The target is a DUF1400 domain-containing protein from Thermostichus lividus.

Target sequence: MLSSVLVTIGAIAPGLAAETLNLVFGAQSQQGIQIPVADLRAYAETGTASGNLKLMLSMATPEQQAEFRQLLSLPFPVTAEQLQTLASNNKGEDLLKAVAAATLRPDSEGIAALKTAMMKGLEAEGGLTLLAFLDAYPESTMTIDIMQMQAILEANKPLMEQYLSRQQQPAN

Starting antibody Fv, with its heavy chain (HC) and light chain (LC) each numbered sequentially: VH: QVQLVQSGAEVKKPGSSVKVSCKVSGGNIKYYFINWVRQAPGQGLEWMGRIIPVPGTINYAQKFQGRVTITADESTSTAYMELSSLRSEDTAVYYCARRSPLFYGIIWGQGTMVTVSS VL: DIQMTQSPSSLSASVGDRVTITCQASQDIYNNLNWYQHKPGKAPNLLISDATKLQTGVPSRFSGSGSGTHFTFTISSLQPEDIATYYCQHNSFSSPWTFGQGTKLEIK

Co-folded model of the target and the binder:
Amino acid sequence: MLSSVLVTIGAIAPGLAAETLNLVFGAQSQQGIQIPVADLRAYAETGTASGNLKLMLSMATPEQQAEFRQLLSLPFPVTAEQLQTLASNNKGEDLLKAVAAATLRPDSEGIAALKTAMMKGLEAEGGLTLLAFLDAYPESTMTIDIMQMQAILEANKPLMEQYLSRQQQPAN
Amino acid sequence: QVQLVQSGAEVKKPGSSVKVSCKVSGGNIKYYFINWVRQAPGQGLEWMGRIIPVPGTINYAQKFQGRVTITADESTSTAYMELSSLRSEDTAVYYCARRSPLFYGIIWGQGTMVTVSS
Amino acid sequence: DIQMTQSPSSLSASVGDRVTITCQASQDIYNNLNWYQHKPGKAPNLLISDATKLQTGVPSRFSGSGSGTHFTFTISSLQPEDIATYYCQHNSFSSPWTFGQGTKLEIK
């Protein structure tokens, strides 16, 4: 009986996972391209894209489509200790603030949502993938301002290339 | 295969306006970043501005602010660049170029020659 | 705005020569640099993206190197069809595109 109450409380509190990825083009635009996370997962698993995901992918070359599909399920090669270190140094803190702003949540709640998604996503059986991150994101919709996010990626290309070069290692 | 097909060459008088079209063939203009670049004879390539047709976000180069208008029509998959108050130094080939929001790569239109002469 | 300074402004070389063109950015642009070949009456032709990535269908005699503020474009063995003007470009998603002044390449 007490265990039923605890299960109910747990199911109410953080049962949220991102169901929708909402891509906007500029912080003042609240209308964007909505992509169901289920469509991303189906694409990762089967290679079949539907809806707005299919529209977005039609702009990519076959090589870019294959790279994006692989990236959805590629675990970041990080430990919980490394993520904690990132969150506690100046560069990591600045990066988290920038990413939070790009999600149109530049406040402490937006930063906390990112930390929660990273730490809980790391516990996933396949590791911290983009899909695991979305499953751990504590809101039903994750909004991303593509203008801000691309600026972050462009400013951090050496780090991204270092990460991507590691994914070329054979899976063991 | 996606192609950007531009409107034909134009001859214009000083003080008039020109509107160049750029149709996306084999794809949909929705969510493309359409850039406009020109080259005057004997000059380099010069960026004029860009549009993201949905939601219609527009950025102009400072040099052209106030004379250039960039628009898009999603229903016809066509972007437009209009340059007003034309001068002889606006004689150039005008290009549209597409970039996707998530994927690297640029596709160029064939160019549109605009000649401004008395 | 980021300024791109390209040199030389013109270059004359013989078939078979190694040709080198440089581009310098006014600030660190990491590897966000493209190289274009532009022939009269044609659209600009993207040869190299992200400083070093050769585009599909581009001959292997073309290459690019560098990062940060200094970039180099090389033709290992010049061919007659390589007569063109070459441009570097800071290709940014979030910032205005900026082009170098161009290098007019001629065959002796």
């Amino acid at each position: 009986m007490l265990s039923s109450v605890l299960v109910t409380i747990g199911a109410i509190a953080p049962g949220l996972a991102a169901e929708t990825l909402n891509l906007v083009f500029g912080a003042q635009s609240q209308q964007g391209i909505q992509i169901p996370v289920a469509d991303l997962r189906a694409y990762a698993e089967t290679g079949t894209a539907s809806g707005n995901l299919k529209l977005m992918l039609s702009m990519a070359t076959p090589e870019q489509q294959a790279e994006f599909r692989q990236l959805l399920s590629l675990p970041f090669p990080v430990t919980a200790e490394q993520l904690q270190t990132l969150a506690s140094n100046n560069k990591g803190e600045d990066l988290l603030k920038a990413v939070a702003a790009a999600t149109l949540r530049p406040d402490s709640e937006g930063i906390a949502a990112l930390k929660t998604a990273m730490m809980k996503g790391l516990e996933a059986e396949g590791g911290l993938t983009l899909l695991a991150f979305l499953d751990a994101y504590p809101e039903s919709t994750m909004t991303i301002d593509i203008m801000q996010m691309q600026a972050i990626l462009e400013a951090n290309k050496p780090l991204m290339e270092q990460y991507l070069s590691r994914q070329q290692q054979p899976a063991n | 295969q996606v192609q950007l097909v531009q409107s034909g060459a134009e001859v214009k008088k000083p003080g008039s306006s020109v509107k160049v079209s750029c149709k996306v063939s084999g794809g949909n203009i929705k969510y493309y970043f359409i850039n406009w670049v020109r080259q005057a004879p004997g000059q380099g390539l010069e960026w004029m501005g860009r549009i993201i047709p949905v939601p219609g976000t527009i950025n102009y180069a400072q040099k052209f602010q106030g004379r250039v208008t960039i628009t898009a029509d999603e229903s016809t998959s066509t972007a437009y660049m209009e340059l007003s108050s034309l001068r002889s130094e606006d004689t150039a080939v005008y290009y549209c170029a597409r970039r996707s929001p998530l994927f690297y790569g640029i596709i160029w239109g064939q160019g549109t020659m605009v000649t401004v002469s008395s | 705005d980021i300024q791109m300074t390209q040199s030389p402004s013109s270059l004359s070389a013989s078939v078979g020569d190694r040709v080198t063109i440089t581009c310098q950015a006014s600030q660190d642009i990491y590897n966000n640099l493209n190289w274009y070949q532009h022939k009269p009456g044609k659209a600009p032709n993207l040869l190299i993206s992200d400083a070093t990535k050769l585009q599909t269908g581009v001959p292997s005699r073309f290459s690019g190197s560098g990062s940060g503020t200094h970039f180099t474009f090389t033709i290992s063995s010049l061919q007659p069809e390589d007569i063109a003007t070459y441009y570097c470009q800071h290709n940014s998603f979030s910032s205005p595109w900026t082009f170098g002044q161009g290098t007019k390449l001629e065959i002796k």

All structures and outcomes here are computed predictions, and none has been checked in the laboratory.

## HC position 100

What happens with HC Ser100Ile, in CDR-H3? The calculation disfavors it. The serine rests against Met59 in a target helix, while the mutant has no reliably modelled pose. A larger, branched side chain may not fit here. The starting design remains the template, the best design so far, on which each mutant is built.

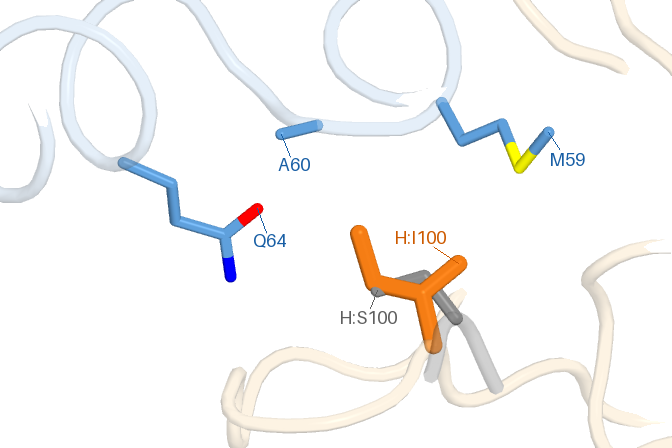
HC Ser100Ile is shown near target Met59, Ala60 and Gln64, with the old side chain gray, the new one orange and target residues blue. In every panel, a dashed line is a polar contact in that particular model; a bond that most other predictions lack is treated as absent in the text.

## LC position 94

How does LC Ser94Thr fare in CDR-L3? It is favored and enters the template. Both residues touch target Ala151, and threonine's extra methyl group may suit that small nonpolar neighbor. Elsewhere, HC Ile52 gains contact with target Met147, while HC Thr57 loses its hydrogen bond to the backbone of target Phe25.

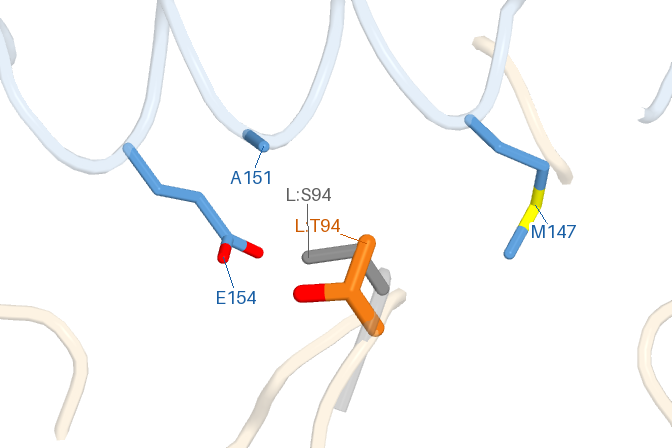
LC Ser94Thr is shown with target Met147, Ala151 and Glu154.

## HC position 31

What does HC Tyr31Glu do in CDR-H1? This mutant is disfavored and set aside. The tyrosine lies against target Ile33, Leu55 and Met59; with glutamate, the model finds no dependable pose. A carboxylate is probably a poor substitute for a ring on this hydrophobic patch.

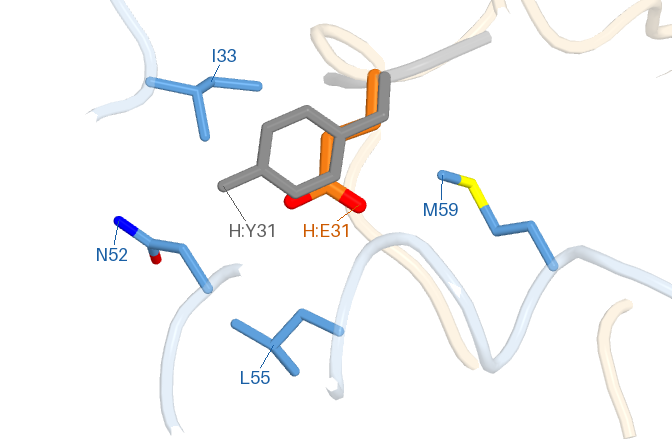
HC Tyr31Glu is shown with target Ile33, Asn52, Leu55 and Met59.

## HC position 55

And HC Pro55Ala, in CDR-H2? The calculation favors it, so it is carried forward. Proline contacts target Phe25 and Ser29, whereas alanine only grazes Phe25. Neighboring HC Val54 now reaches Phe25, although LC Tyr30 loses contact with target Glu154. Removing the proline ring may let CDR-H2 settle differently against the target's loop.

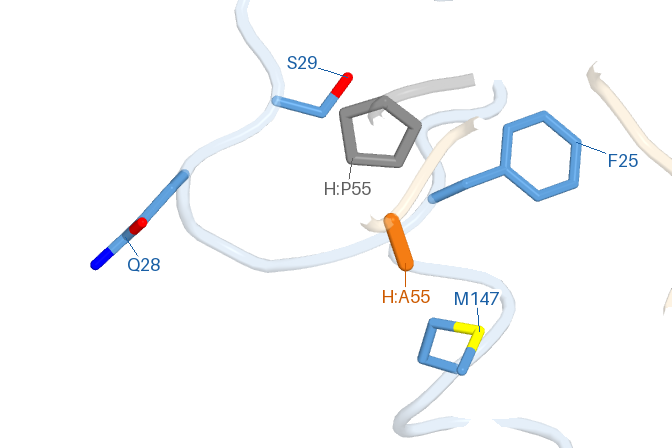
HC Pro55Ala is shown with target Phe25, Gln28, Ser29 and Met147.

## HC 100 and LC 30

What comes of pairing HC Ser100Arg with LC Tyr30Met? The pair is strongly disfavored. In the template, the serine touches target Met59 and the CDR-L1 tyrosine lies on target Pro158, but the mutant cannot be placed with confidence. Crowding by arginine and loss of the ring are both plausible causes, and we cannot separate them.

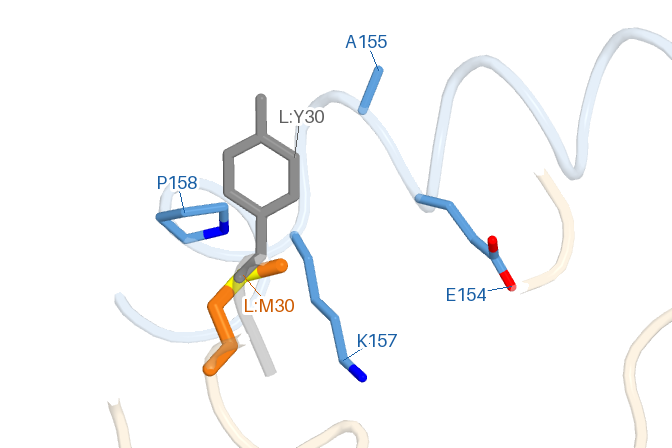
LC Tyr30Met is shown with target Glu154, Ala155, Lys157 and Pro158.

## HC position 100 again

How about HC Ser100Lys alone? It is strongly disfavored by the calculation. Where serine sits against target Met59, lysine leaves no trustworthy pose. Since both nonpolar isoleucine and charged lysine fare worse than serine, limited room is a reasonable inference.

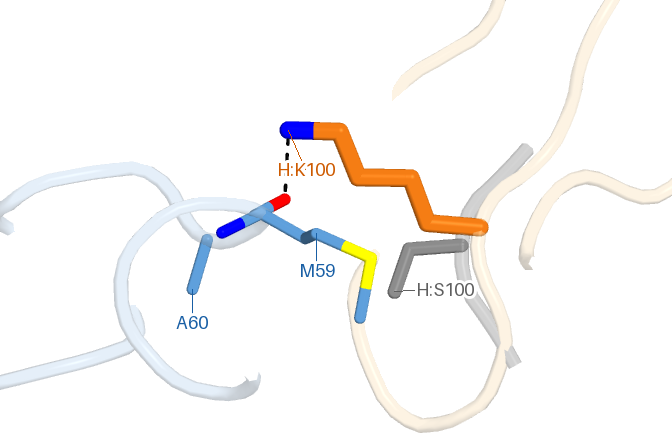
HC Ser100Lys is shown with target Met59 and Ala60.

## HC 31 and LC 53

What if HC Tyr31Lys is combined with LC Lys53Asn? The calculation strongly disfavors the combination, and its pose is uncertain. In the template, the tyrosine covers target Phe25, Ile33 and Met59, while LC Lys53 in CDR-L2 has no persistent contact. That makes a charge on the hydrophobic patch the likelier culprit, though neither change is isolated.

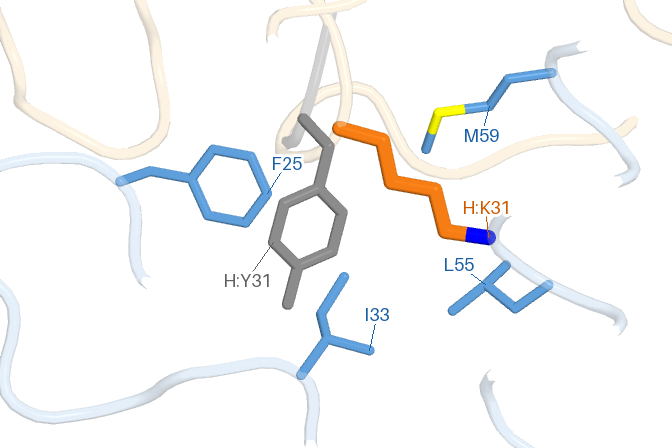
HC Tyr31Lys, overlaid on the template's pose, is shown with target Phe25, Ile33, Leu55 and Met59.

## HC 52 and 103

Where do HC Ile52Ala and HC Phe103Tyr lead together? They give a disfavored mutant. The short alanine gives up isoleucine's contact with target Met147. In CDR-H3, tyrosine keeps phenylalanine's contacts with target Met59, Ala60 and Gln64 but loses Leu57. HC Tyr104 also trades its backbone hydrogen bond to target Gln64 for a hydrogen bond to target Gln150. Reduced nonpolar packing at either position could explain the result.

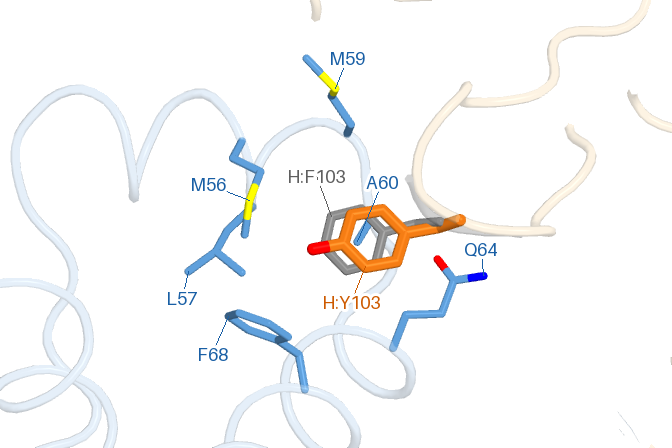
HC Phe103Tyr is shown with target Met56, Leu57, Met59, Ala60, Gln64 and Phe68.

## HC 31, 33 and 103

What is the effect of HC Tyr31Trp, Phe33Leu and Phe103Val? Together they are strongly disfavored, and no convincing pose emerges. The original rings contact three areas of the target: Phe25, Ile33 and Met59; Met147; and the stretch from Leu57 to Gln64, respectively. Reshaping all three may disturb too much packing, but no single change can be blamed.

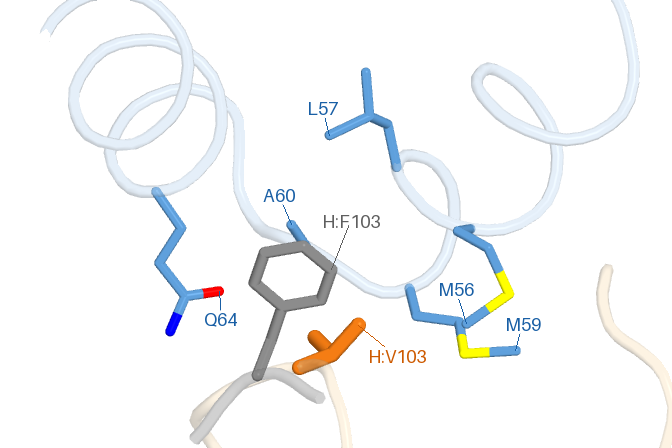
HC Phe103Val, overlaid on the template's pose, is shown with target Met56, Leu57, Met59, Ala60 and Gln64.

## HC position 33

What does HC Phe33Val do by itself? The calculation is essentially indifferent, and the template stays. Valine lacks the ring's contact with target Met147, and HC Ser100 loses touch with target Met59. This CDR-H1 ring apparently contributes little here.

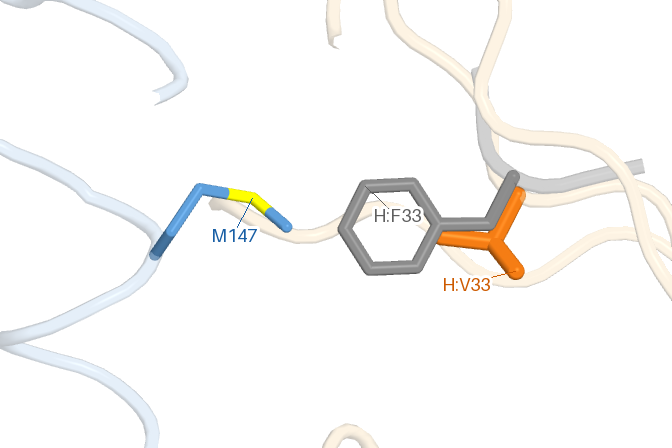
HC Phe33Val is shown with target Met147.

## HC 32 and 98

How do HC Tyr32Phe and HC Arg98Ile fare? They are neither favored nor disfavored, and are not kept. Phenylalanine meets target Met59 as tyrosine does, suggesting that the hydroxyl is dispensable. The arginine only brushes Met59, and isoleucine makes no lasting contact. HC Tyr31 loses Met59 and LC Phe93 loses target Met147, with little net effect.

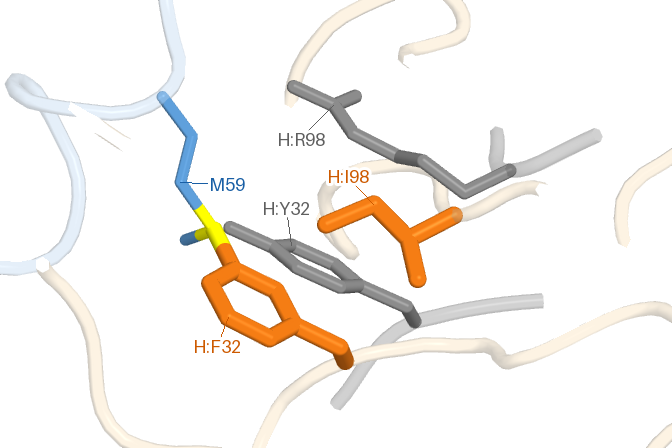
HC Tyr32Phe and Arg98Ile are shown with target Met59.

## HC 31, 32 and 99

What about HC Tyr31Trp with Tyr32Val and Arg99Asn? This trio is disfavored. Tryptophan holds target Phe25 and Ile33 and adds Gly32, but loses Met59. Valine barely reaches Met59, and asparagine drops arginine's faint contact with target Glu154. HC Pro101 gains target Ile146, while HC Ser100 loses Met59 and LC Phe93 loses target Met147. Thinner coverage of Met59 may be the cost.

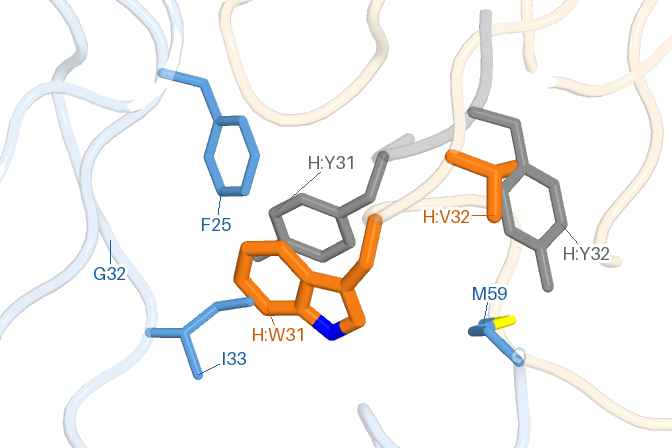
HC Tyr31Trp and Tyr32Val are shown with target Phe25, Gly32, Ile33 and Met59.

## HC 98 and 100

What follows from HC Arg98Glu plus HC Ser100Asp? The calculation strongly disfavors them and yields no reliable pose. Both original residues border target Met59, the arginine only marginally. Two carboxylates may be hard to accommodate beside a methionine, and aspartate, like every other replacement at HC 100, is larger than serine.

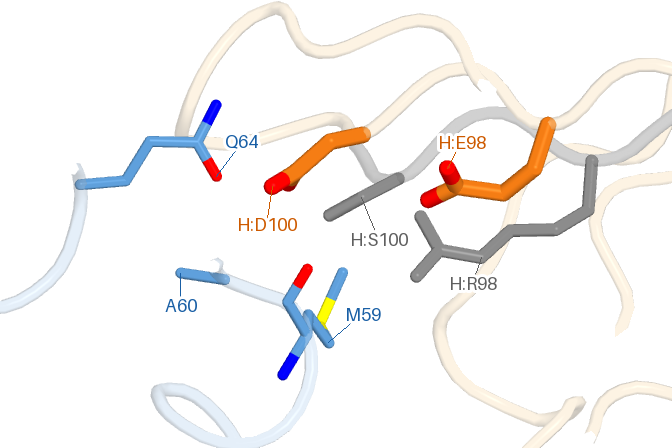
HC Arg98Glu and Ser100Asp are shown with target Met59, Ala60 and Gln64.

## HC position 102

How does HC Leu102Phe fare in CDR-H3? It is strongly favored and joins the template. Leucine touches target Met56 and Ile146; phenylalanine keeps both and adds Leu23, Phe25, Ile33 and Met59. The broad ring seems to fill a hydrophobic pocket between the target's strands and helices that leucine only partly occupies. LC Thr94 loses contact with target Ala151, evidently an affordable loss.

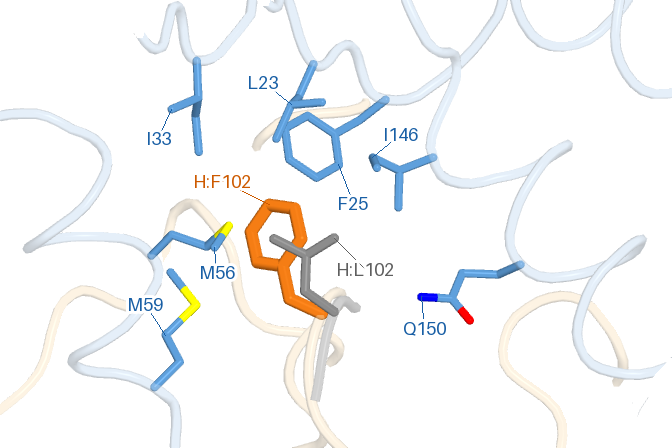
HC Leu102Phe is shown with target Leu23, Phe25, Ile33, Met56, Met59, Ile146 and Gln150.

## HC 52 and 104

What do HC Ile52Leu and HC Tyr104Leu bring? The calculation favors the pair, and both are retained. Isoleucine by now only skims target Met147, whereas HC Leu52 nestles against target Phe25. HC Leu104 preserves the hydrogen bond to target Gln64, which comes from the backbone and needs no ring. LC Tyr30 and Thr94 regain target Pro158 and Ala151, respectively, while HC Arg99 loses a salt bridge to target Glu154 and LC Asn32 loses contact with it. Better nonpolar packing may outweigh those losses, though neither change earns sole credit.

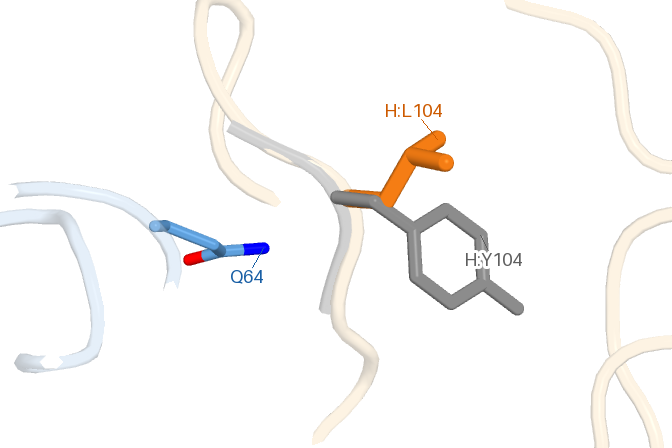
HC Tyr104Leu is shown with target Gln64.

## HC 99 and 105 with LC 91

What happens with HC Arg99Gln, HC Gly105Ser and LC Asn91Phe? The mutant is favored and becomes the template. Serine adds a hydrogen bond to the backbone of target Met59, where glycine makes no stable contact. Neither HC 99 nor LC 91 holds the target before or after, so contacts do not explain their role. HC Phe102 gains a backbone hydrogen bond to target Gln150, and LC Tyr30 bonds to the backbone of target Ala155. These bonds may account for the gain, which belongs to the three changes jointly.

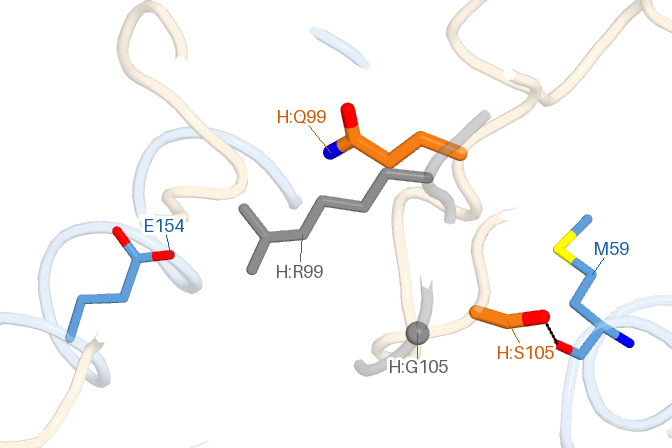
HC Gly105Ser and Arg99Gln are shown with target Met59 and Glu154.

## The design and its target

Which design comes out best overall? This last template does, with a confidently modelled interface, and it is strongly favored over the start. It carries HC Ile52Leu, Pro55Ala, Arg99Gln, Leu102Phe, Tyr104Leu and Gly105Ser, plus LC Asn91Phe and Ser94Thr.

Its sequence: VH: QVQLVQSGAEVKKPGSSVKVSCKVSGGNIKYYFINWVRQAPGQGLEWMGRILPVAGTINYAQKFQGRVTITADESTSTAYMELSSLRSEDTAVYYCARQSPFFLSIIWGQGTMVTVSS VL: DIQMTQSPSSLSASVGDRVTITCQASQDIYNNLNWYQHKPGKAPNLLISDATKLQTGVPSRFSGSGSGTHFTFTISSLQPEDIATYYCQHFSFTSPWTFGQGTKLEIK

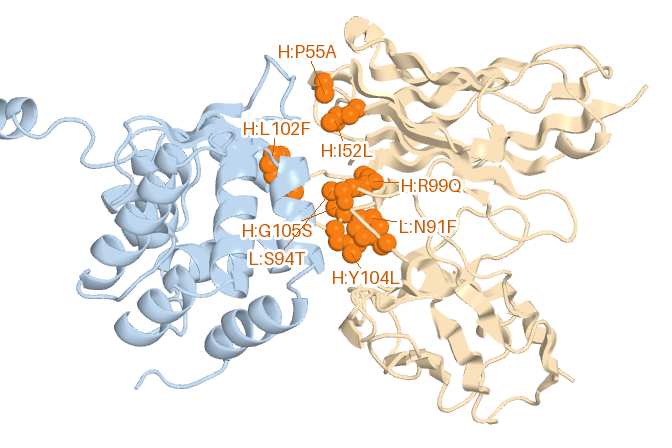
The whole final complex is shown with the target pale blue, the binder pale orange and the side chains that differ from the start as orange spheres.

So what does this target want? Above all, the predictions favor filling its hydrophobic pocket around Leu23, Phe25, Ile33, Met56, Met59 and Ile146 with phenylalanine at HC 102. Around it, the favored designs keep HC Tyr31, a ring at HC 32 and HC Phe103, all against target Met59. They present the aliphatic HC Leu52, Val54 and Ala55 to target Phe25.

Polar contacts border this core. The backbones of HC 101 and 102 bond to target Gln150, the backbone of HC 104 to target Gln64, and HC Ser105 to the target's Met59 backbone. The calculation favors threonine over serine at LC 94, beside target Ala151. LC Asn31, Asn32 and Asp50 engage target Lys157, while LC Ser92 and the LC Phe93 backbone bond to target Glu154, although these positions are never varied.

The predictions argue against a charge at HC 31, against enlarging HC Ser100, and against combinations that strip packing from target Met59. They tolerate a smaller side chain at HC 33, and a salt bridge from HC 99 appears dispensable.